Stepwise mutation of an antibody Fv against a roadblock/LC7 domain-containing protein

The target is a roadblock/LC7 domain-containing protein from Flavobacteriaceae; the sequence shown may be one domain of it. The binder is an antibody Fv, with its heavy-chain variable domain called HC and its light-chain variable domain called LC. All structures and effects described here are computed by a structure prediction model, and none is confirmed by experiment. Residues are numbered sequentially along each chain as shown.

Target sequence: MHPLLQISMIDLNKLKEETGANIVVIADKDGKIIDSINTEYSKNLALMGQAAFSMCNNLLNDISSSSLDQLIARSADNYFIVNKIKSDNLVLIASDNLSRFGLVLKYMNSINNKY
Starting binder, HC and LC: VH: QVQLQQSGAELARPGASVKLSCKASGYNSLYGYINWVKQRTGQGLEWIGEIHLLLGKTYYNEKFKGKATLTADKSSSTAYMQLSSLTSEDSAVYFCTRPYLDFTKGPTGFAYWGQGTLVTVSA VL: QAVVTQESALTTSPGETVTLTCRSSTGAITTSNSPNWVQEKPDHLFTGLIGGTSNRAPGVPARFSGSLIGDKAALTITGAQTEDEAIYFCALLYNNLYVFGGGTKLTVL

Structure prediction before any mutation:
């Protein structure tokens, strides 16, 4: 018996409400969408976000033998955050509301403590 | 403006292969997936698969695995589809299409279409 | 495997409101299926109208709107025009794979 039913614990609607993000997505380690609210845009974000996460993880391993838990990319106008959770799945958000960045980061960090 | 320019008509014999191209141009031509769609005369549309021009990731309709192979050349912003072991069932018009991606207004998955490439397979 | 079903044909008149529907064999359509609507006019002229359930593509007239109605996705043309005579396809996303419906031939008389 192999339980494969652990992904449903993340509520995407709550994630969107708490972060105010324009895009929220859960993807597997290869960037394939598991669940999203805005799926067409999320397919591109998931794939490119996973690729960026992987490259940054490799760089971190080179310099410190550590694995990457979180990638943050921020510009003057917007940001995205990629979290790796315990299942090796990725939780990605993108937002144009920089005024909430600190609150959003705190919420995203709490996801890693739960999942 | 995003433009999709497809290669010209193909006439092939059963058992042969053909390789179709779709060149993307305009703003962010490498951004997102290029989708391929088949339309047989007087019939609806079949989604074949998609490829990300920059990163090469592909997804295929199971029906077309083994028939269609998608590749990309990011330096020329061109997607390719090879159709192998051709039969009369492969005679159709093939389209490439791509999304319009707008962070604020929301996306449209099949916004822009190429002009189509006619493939005719005859003995 | 999922099957996407549309009316085969509908007839309307200029100025009337007409609604085309799209149904999934797997159950109720949600925003996760990302319903898309595509118009085909004569000579293989394809134009994307709607994506993500309700998002209009650039340049698409406001008379075209997309929604979820009950278990189905819907394309509504409010105040149909003779130029809207076309074939309309919906497409639904399933586990990163798209499936097109059979298309609805809309006649405007």

The modelled site centres on a target helix running from T39 to A51. Its first part is polar and charged, with E40, Y41, K43 and N44, and its later part offers the nonpolar L47, M48 and A51. Beside it lie a loop with K32 and I33, and a patch formed by N22, I23, A94, S95 and D96. In the starting model the HC covers most of the helix and reaches the D96 patch through CDR-H3, while the LC sits over T39, E40, K43 and the K32 loop. Each step below mutates the template, meaning the best design so far.

The first step is HC L55→T, in CDR-H2. Carrying this mutation, the binder is predicted to be severely impaired in binding relative to the template, which stays as it is. L55 rests against target L47 and M48, whereas the model does not settle on a placement for T55. A likely reason is that threonine, smaller and more polar than leucine, suits this nonpolar stretch of helix poorly.

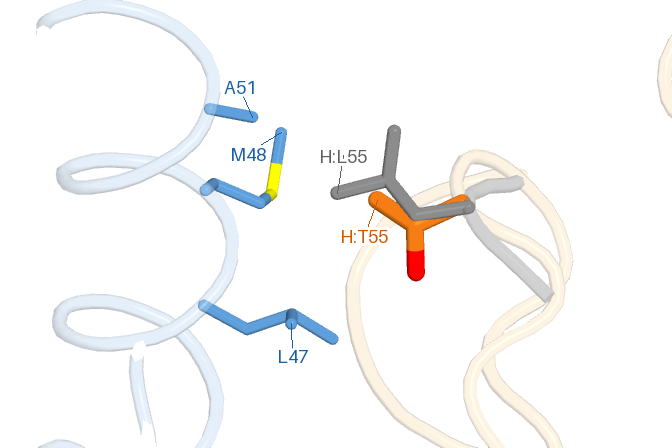
Close-up of HC L55→T near target L47, M48 and A51, with the old side chain gray, the new one orange and the target's residues blue. These views use one predicted model apiece and draw its polar contacts as dashes; the text follows the consensus of the predictions, so the two can differ.

The next step is HC G109→E, in CDR-H3. With this mutation, the association of the binder with the target is predicted to deteriorate, and the template is kept. The backbone of G109 hydrogen-bonds to target E40, a contact that is not reliably modelled for E109. The mutation also places a second acidic side chain near E40, so repulsion between like charges may contribute.

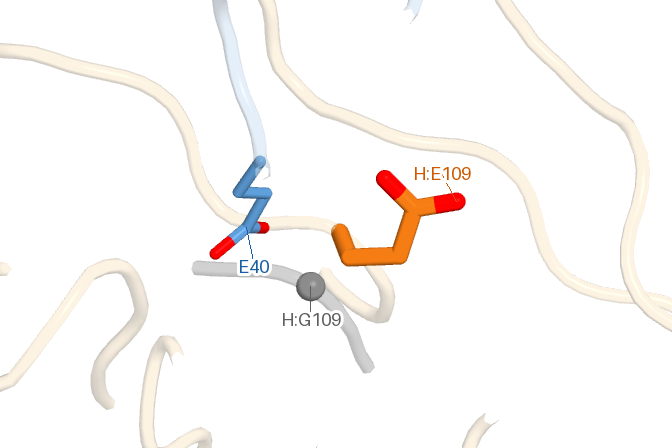
Close-up of HC G109→E near target E40.

Two CDR positions then change together, HC Y33→F in CDR-H1 and HC Y59→W in CDR-H2. By the model's reckoning, the Y33→F/Y59→W variant is about as good a binder as the template, and it is not carried forward. F33 keeps the packing of Y33 on target K43 and L47, which suggests that the tyrosine hydroxyl matters little here. W59 leaves K32 and packs on L47 instead. On the LC, Y98 gains a hydrogen bond to E40, while N96 loses its packing on K32 and its hydrogen bond to the backbone of I33.

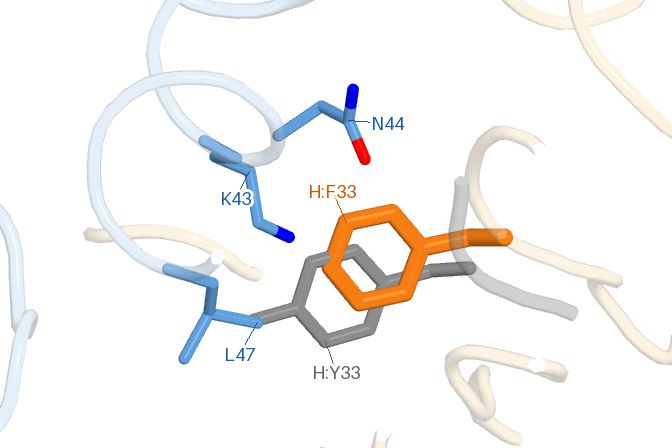
Close-up of HC Y33→F near target K43, N44 and L47.

The following step pairs HC Y31→E, in CDR-H1, with LC L93→R, in CDR-L3. The complex between the target and the Y31→E/L93→R variant is predicted to bind far less tightly than the template's, so neither mutation is kept. Y31 hydrogen-bonds to target Y41 and N44 and packs on N44 and M48; L93 packs on T39. Neither replacement has a dependable modelled position. The loss of the aromatic ring at HC 31 is a plausible cause, but the two mutations are not separated.

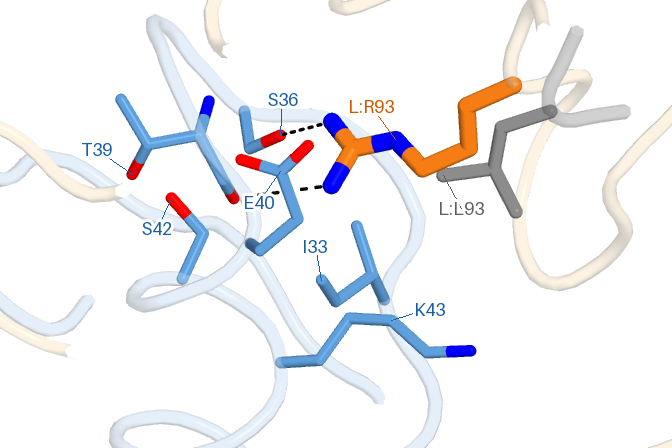
Close-up of LC L93→R near target I33, S36, T39, E40, S42 and K43.

Next come HC E50→M, in CDR-H2, and HC L101→S, in CDR-H3. Carrying E50→M/L101→S, the binder is predicted to be greatly impaired in binding relative to the template, which remains unchanged. E50 forms a salt bridge with target K43, and L101 packs on Y41 and N44; the model places neither M50 nor S101 with confidence. Methionine has no charge to offer K43, which may account for part of the loss, though the share of each mutation is unknown.

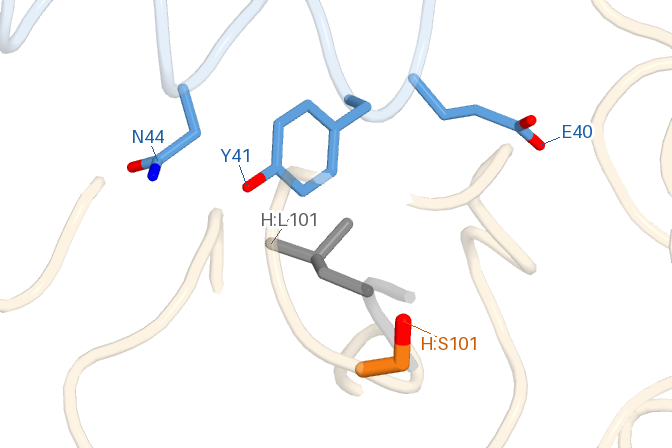
Close-up of HC L101→S, the variant laid onto the earlier design's pose, near target E40, Y41 and N44.

The next step is HC T104→K, in CDR-H3. With this mutation, the association of the binder with the target is predicted to improve, and K104 enters the template. T104 has no steady contact with the target, while K104 packs on D96. The longer, positively charged side chain probably gains from facing an acidic residue.

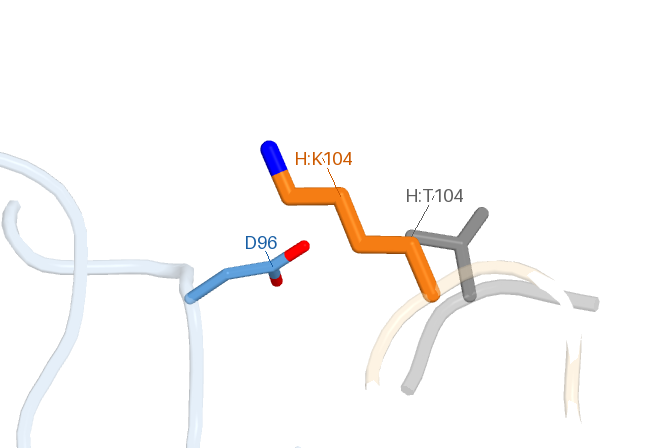
Close-up of HC T104→K near target D96.

HC G32→D, in CDR-H1, follows. By the model's reckoning, the G32→D variant is a weaker binder than the template, and glycine is retained. The backbone of G32 hydrogen-bonds to target N44, but D32 only grazes that residue. Its neighbour Y31 forms a backbone hydrogen bond to N44 but gives up its earlier hydrogen bonds to Y41 and N44 and its packing on N44. The larger, charged side chain seems to disturb this contact region.

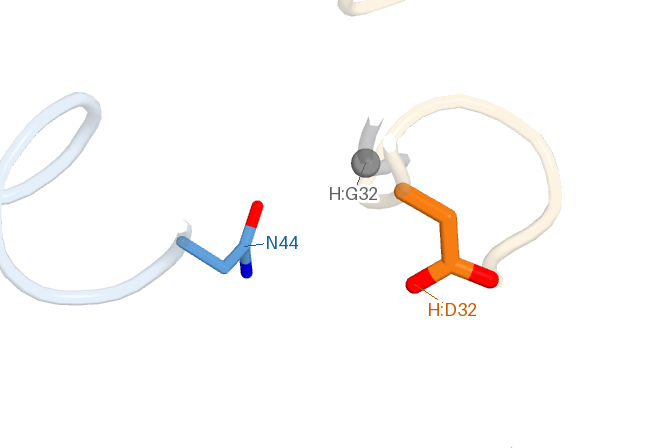
Close-up of HC G32→D near target N44.

The next step is HC T108→S, in CDR-H3. The complex between the target and the T108→S variant is predicted to bind about as tightly as the template's, and the mutation is not adopted. Both residues make only marginal contact with target E40. Serine is also small and hydroxylated, which fits the lack of effect.

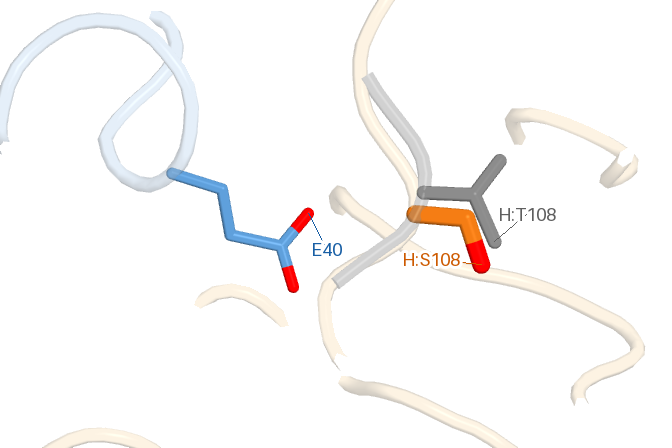
Close-up of HC T108→S near target E40.

HC position 33 is then mutated again, this time Y33→K. Carrying this mutation, the binder is predicted to be heavily impaired in binding relative to the template, which stays as it is. Y33 packs on target K43, and K33 has no clear modelled placement. Setting one lysine against another probably creates charge repulsion where an aromatic ring had been.

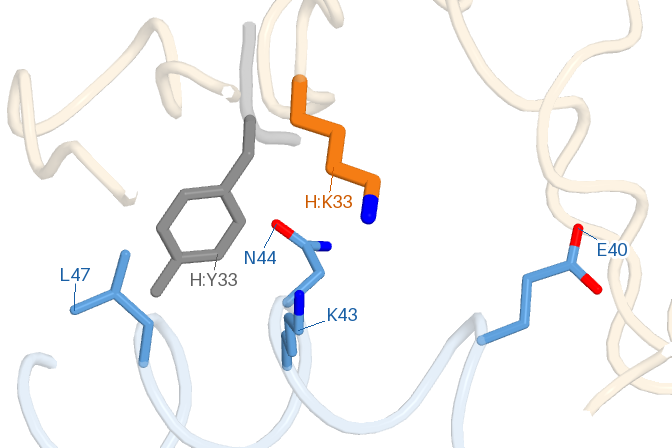
Close-up of HC Y33→K near target E40, K43, N44 and L47.

The next pair is HC P107→A, in CDR-H3, with LC N96→Y, in CDR-L3. With P107→A/N96→Y, the association of the binder with the target is predicted to improve greatly, and both mutations join the template. A107 keeps the packing of P107 on target E40 and Y41. Y96 packs on K32, I33 and K43 and hydrogen-bonds to the backbone of I33, whereas N96 packs on K32 alone, with hydrogen bonds to the backbone of I33 and, through its own backbone, to K43. The larger, less polar side chain at LC 96 may explain some of the gain, but the pair does not show which mutation is responsible. LC Y98 also gains packing on E40, while the hydrogen bonds from HC Y31 to Y41 and from LC S34 to E40 are lost.

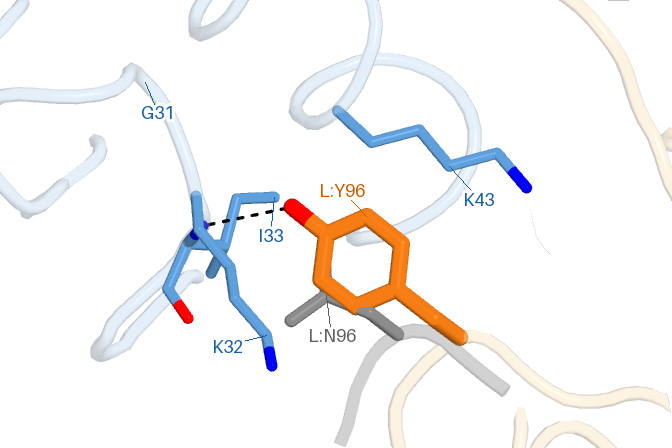
Close-up of LC N96→Y near target G31, K32, I33 and K43.

LC Y96→M tests the same position. By the model's reckoning, the Y96→M variant is about as good a binder as the template, which keeps tyrosine. M96 retains packing on target K43 but loses the contacts with K32 and I33, so the contacts alone would suggest a cost that the prediction does not show. Methionine is still bulkier and less polar than the original asparagine, which may be enough here.

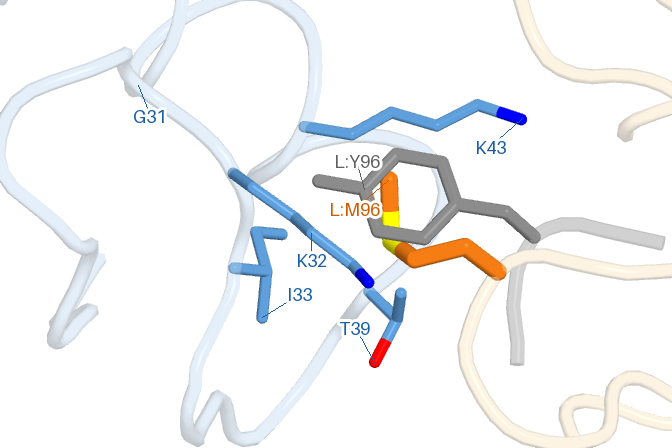
Close-up of LC Y96→M near target G31, K32, I33, T39 and K43.

The next step is HC T108→P, in CDR-H3. The complex between the target and the T108→P variant is predicted to bind less tightly than the template's, and threonine stays. Neither T108 nor P108 has a steady target contact in these models. Elsewhere, the LC loses the backbone hydrogen bond from G52 to E40 and the packing of Y98 on E40, while HC Y33 gains packing on L47 and LC S34 a hydrogen bond to E40. These mixed shifts do not clearly explain the result.

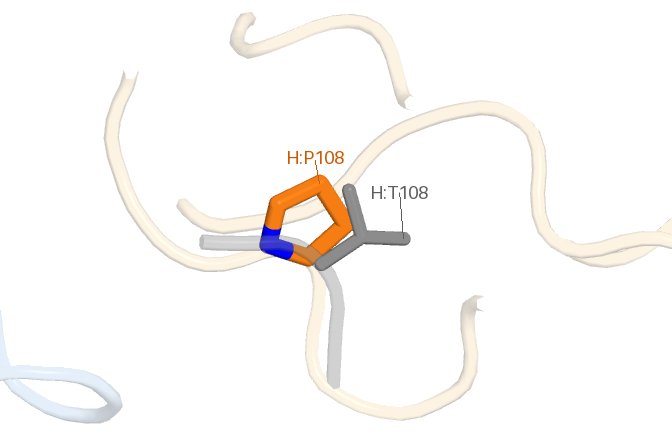
Close-up of HC T108→P, with no target residue close enough to be drawn.

HC Y33→F returns, now combined with LC L93→F in CDR-L3. Carrying Y33→F/L93→F, the binder is predicted to be improved in binding relative to the template, and both mutations are carried forward. F33 packs on target K43 and L47, where Y33 packs on K43 alone. F93 keeps the contact of L93 with T39 and adds K43. The broader aromatic surface at LC 93 may help, although the two contributions are not isolated. LC Y98 also exchanges its contacts with E40 for a hydrogen bond to K43.

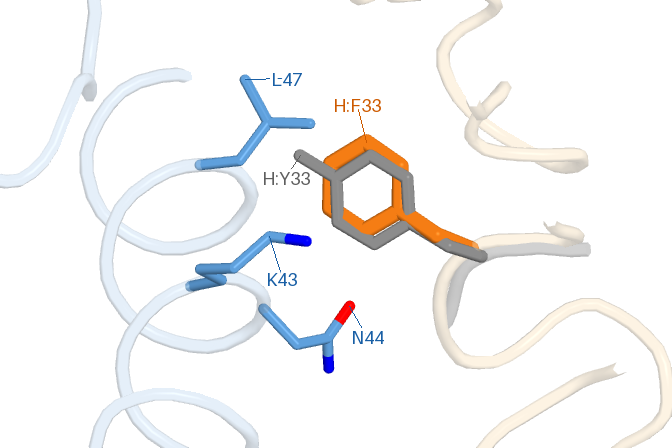
Close-up of HC Y33→F near target K43, N44 and L47.

The following step joins HC Y59→H, in CDR-H2, with LC Y96→M. With Y59→H/Y96→M, the association of the binder with the target is predicted to deteriorate sharply, and the template is kept. Y59 makes slight contact with target K32, and H59 has no steady contact. M96 still packs on K32, I33 and K43 but lacks the hydrogen bond to the backbone of I33. These modest losses do not account for so large an effect. Y96→M alone is neutral in an earlier template, which casts some suspicion on H59 without proving it.

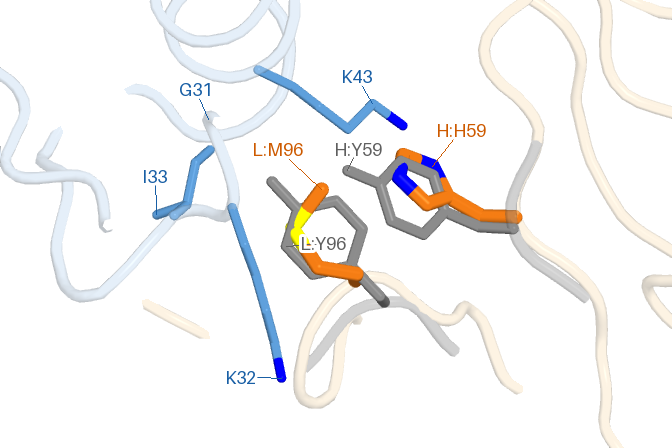
Close-up of LC Y96→M and HC Y59→H near target G31, K32, I33 and K43.

Next, HC F33→L is combined with HC L55→H. By the model's reckoning, the F33→L/L55→H variant is a much weaker binder than the template, and neither mutation is adopted. L33 packs on target K43 and N44 but no longer on L47. H55 hydrogen-bonds to Q50 and to the backbone of D30, yet of the L47, M48 and A51 surface covered by L55 it keeps only L47. Y31 also loses its contacts with Y41 and N44. A polar side chain at position 55 again appears unfavourable, though the two mutations are not separated.

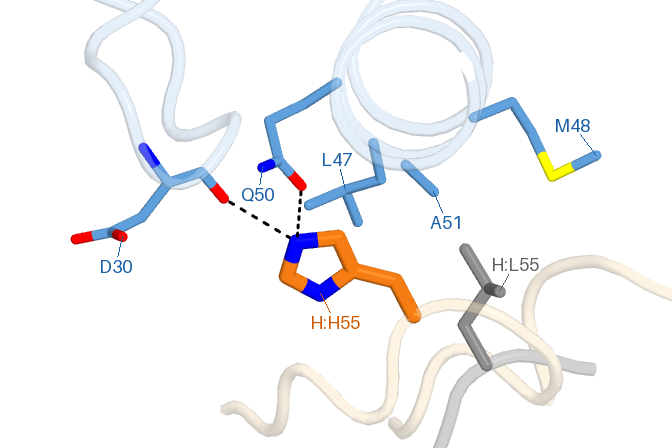
Close-up of HC L55→H near target D30, L47, M48, Q50 and A51.

The overall best design is therefore the template carrying HC Y33→F, T104→K and P107→A with LC L93→F and N96→Y. It is predicted to bind far more strongly than the starting binder.

Best design, HC and LC: VH: QVQLQQSGAELARPGASVKLSCKASGYNSLYGFINWVKQRTGQGLEWIGEIHLLLGKTYYNEKFKGKATLTADKSSSTAYMQLSSLTSEDSAVYFCTRPYLDFKKGATGFAYWGQGTLVTVSA VL: QAVVTQESALTTSPGETVTLTCRSSTGAITTSNSPNWVQEKPDHLFTGLIGGTSNRAPGVPARFSGSLIGDKAALTITGAQTEDEAIYFCALFYNYLYVFGGGTKLTVL

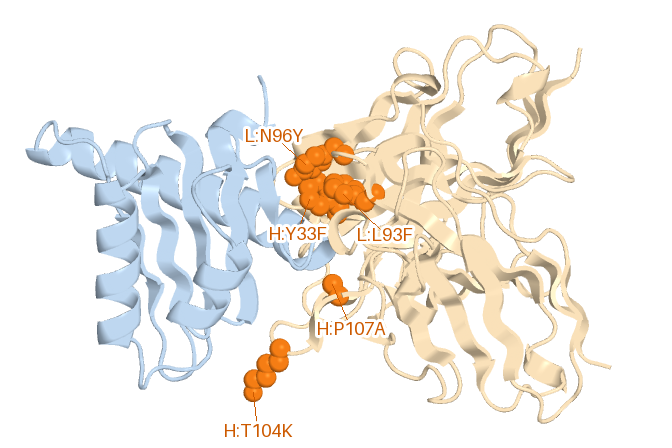
The whole final complex, with the target pale blue, the binder pale orange and the side chains that differ from the start shown as orange spheres.

Taken together, the predictions favor a binder that matches each part of this helix-centred site in kind. Against L47, M48 and A51, HC 55 needs a nonpolar side chain such as leucine; threonine alone is strongly unfavourable, and histidine appears in a poor pair. HC 33 favors an aromatic residue over K43 and L47, and lysine is to be avoided there. Near D96, lysine at HC 104 is the clearest single gain, and it forms a salt bridge with D96 in the final model. Near E40, an added acid at HC 109 is unfavourable. HC 32 is best left as glycine, and HC 108 tolerates serine but not proline.

Other lessons are less certain because mutations came together. Keeping HC Y31, E50 and L101 is prudent, since each was replaced only within a strongly unfavourable pair. On the LC, a bulky, largely nonpolar residue at 96 and phenylalanine at 93 accompany the gains around T39, K43 and the K32 loop, and alanine at HC 107 is at least compatible with them. At HC 59, tryptophan appears in a neutral pair and histidine in a poor one, so an aromatic residue of good size is the safer choice.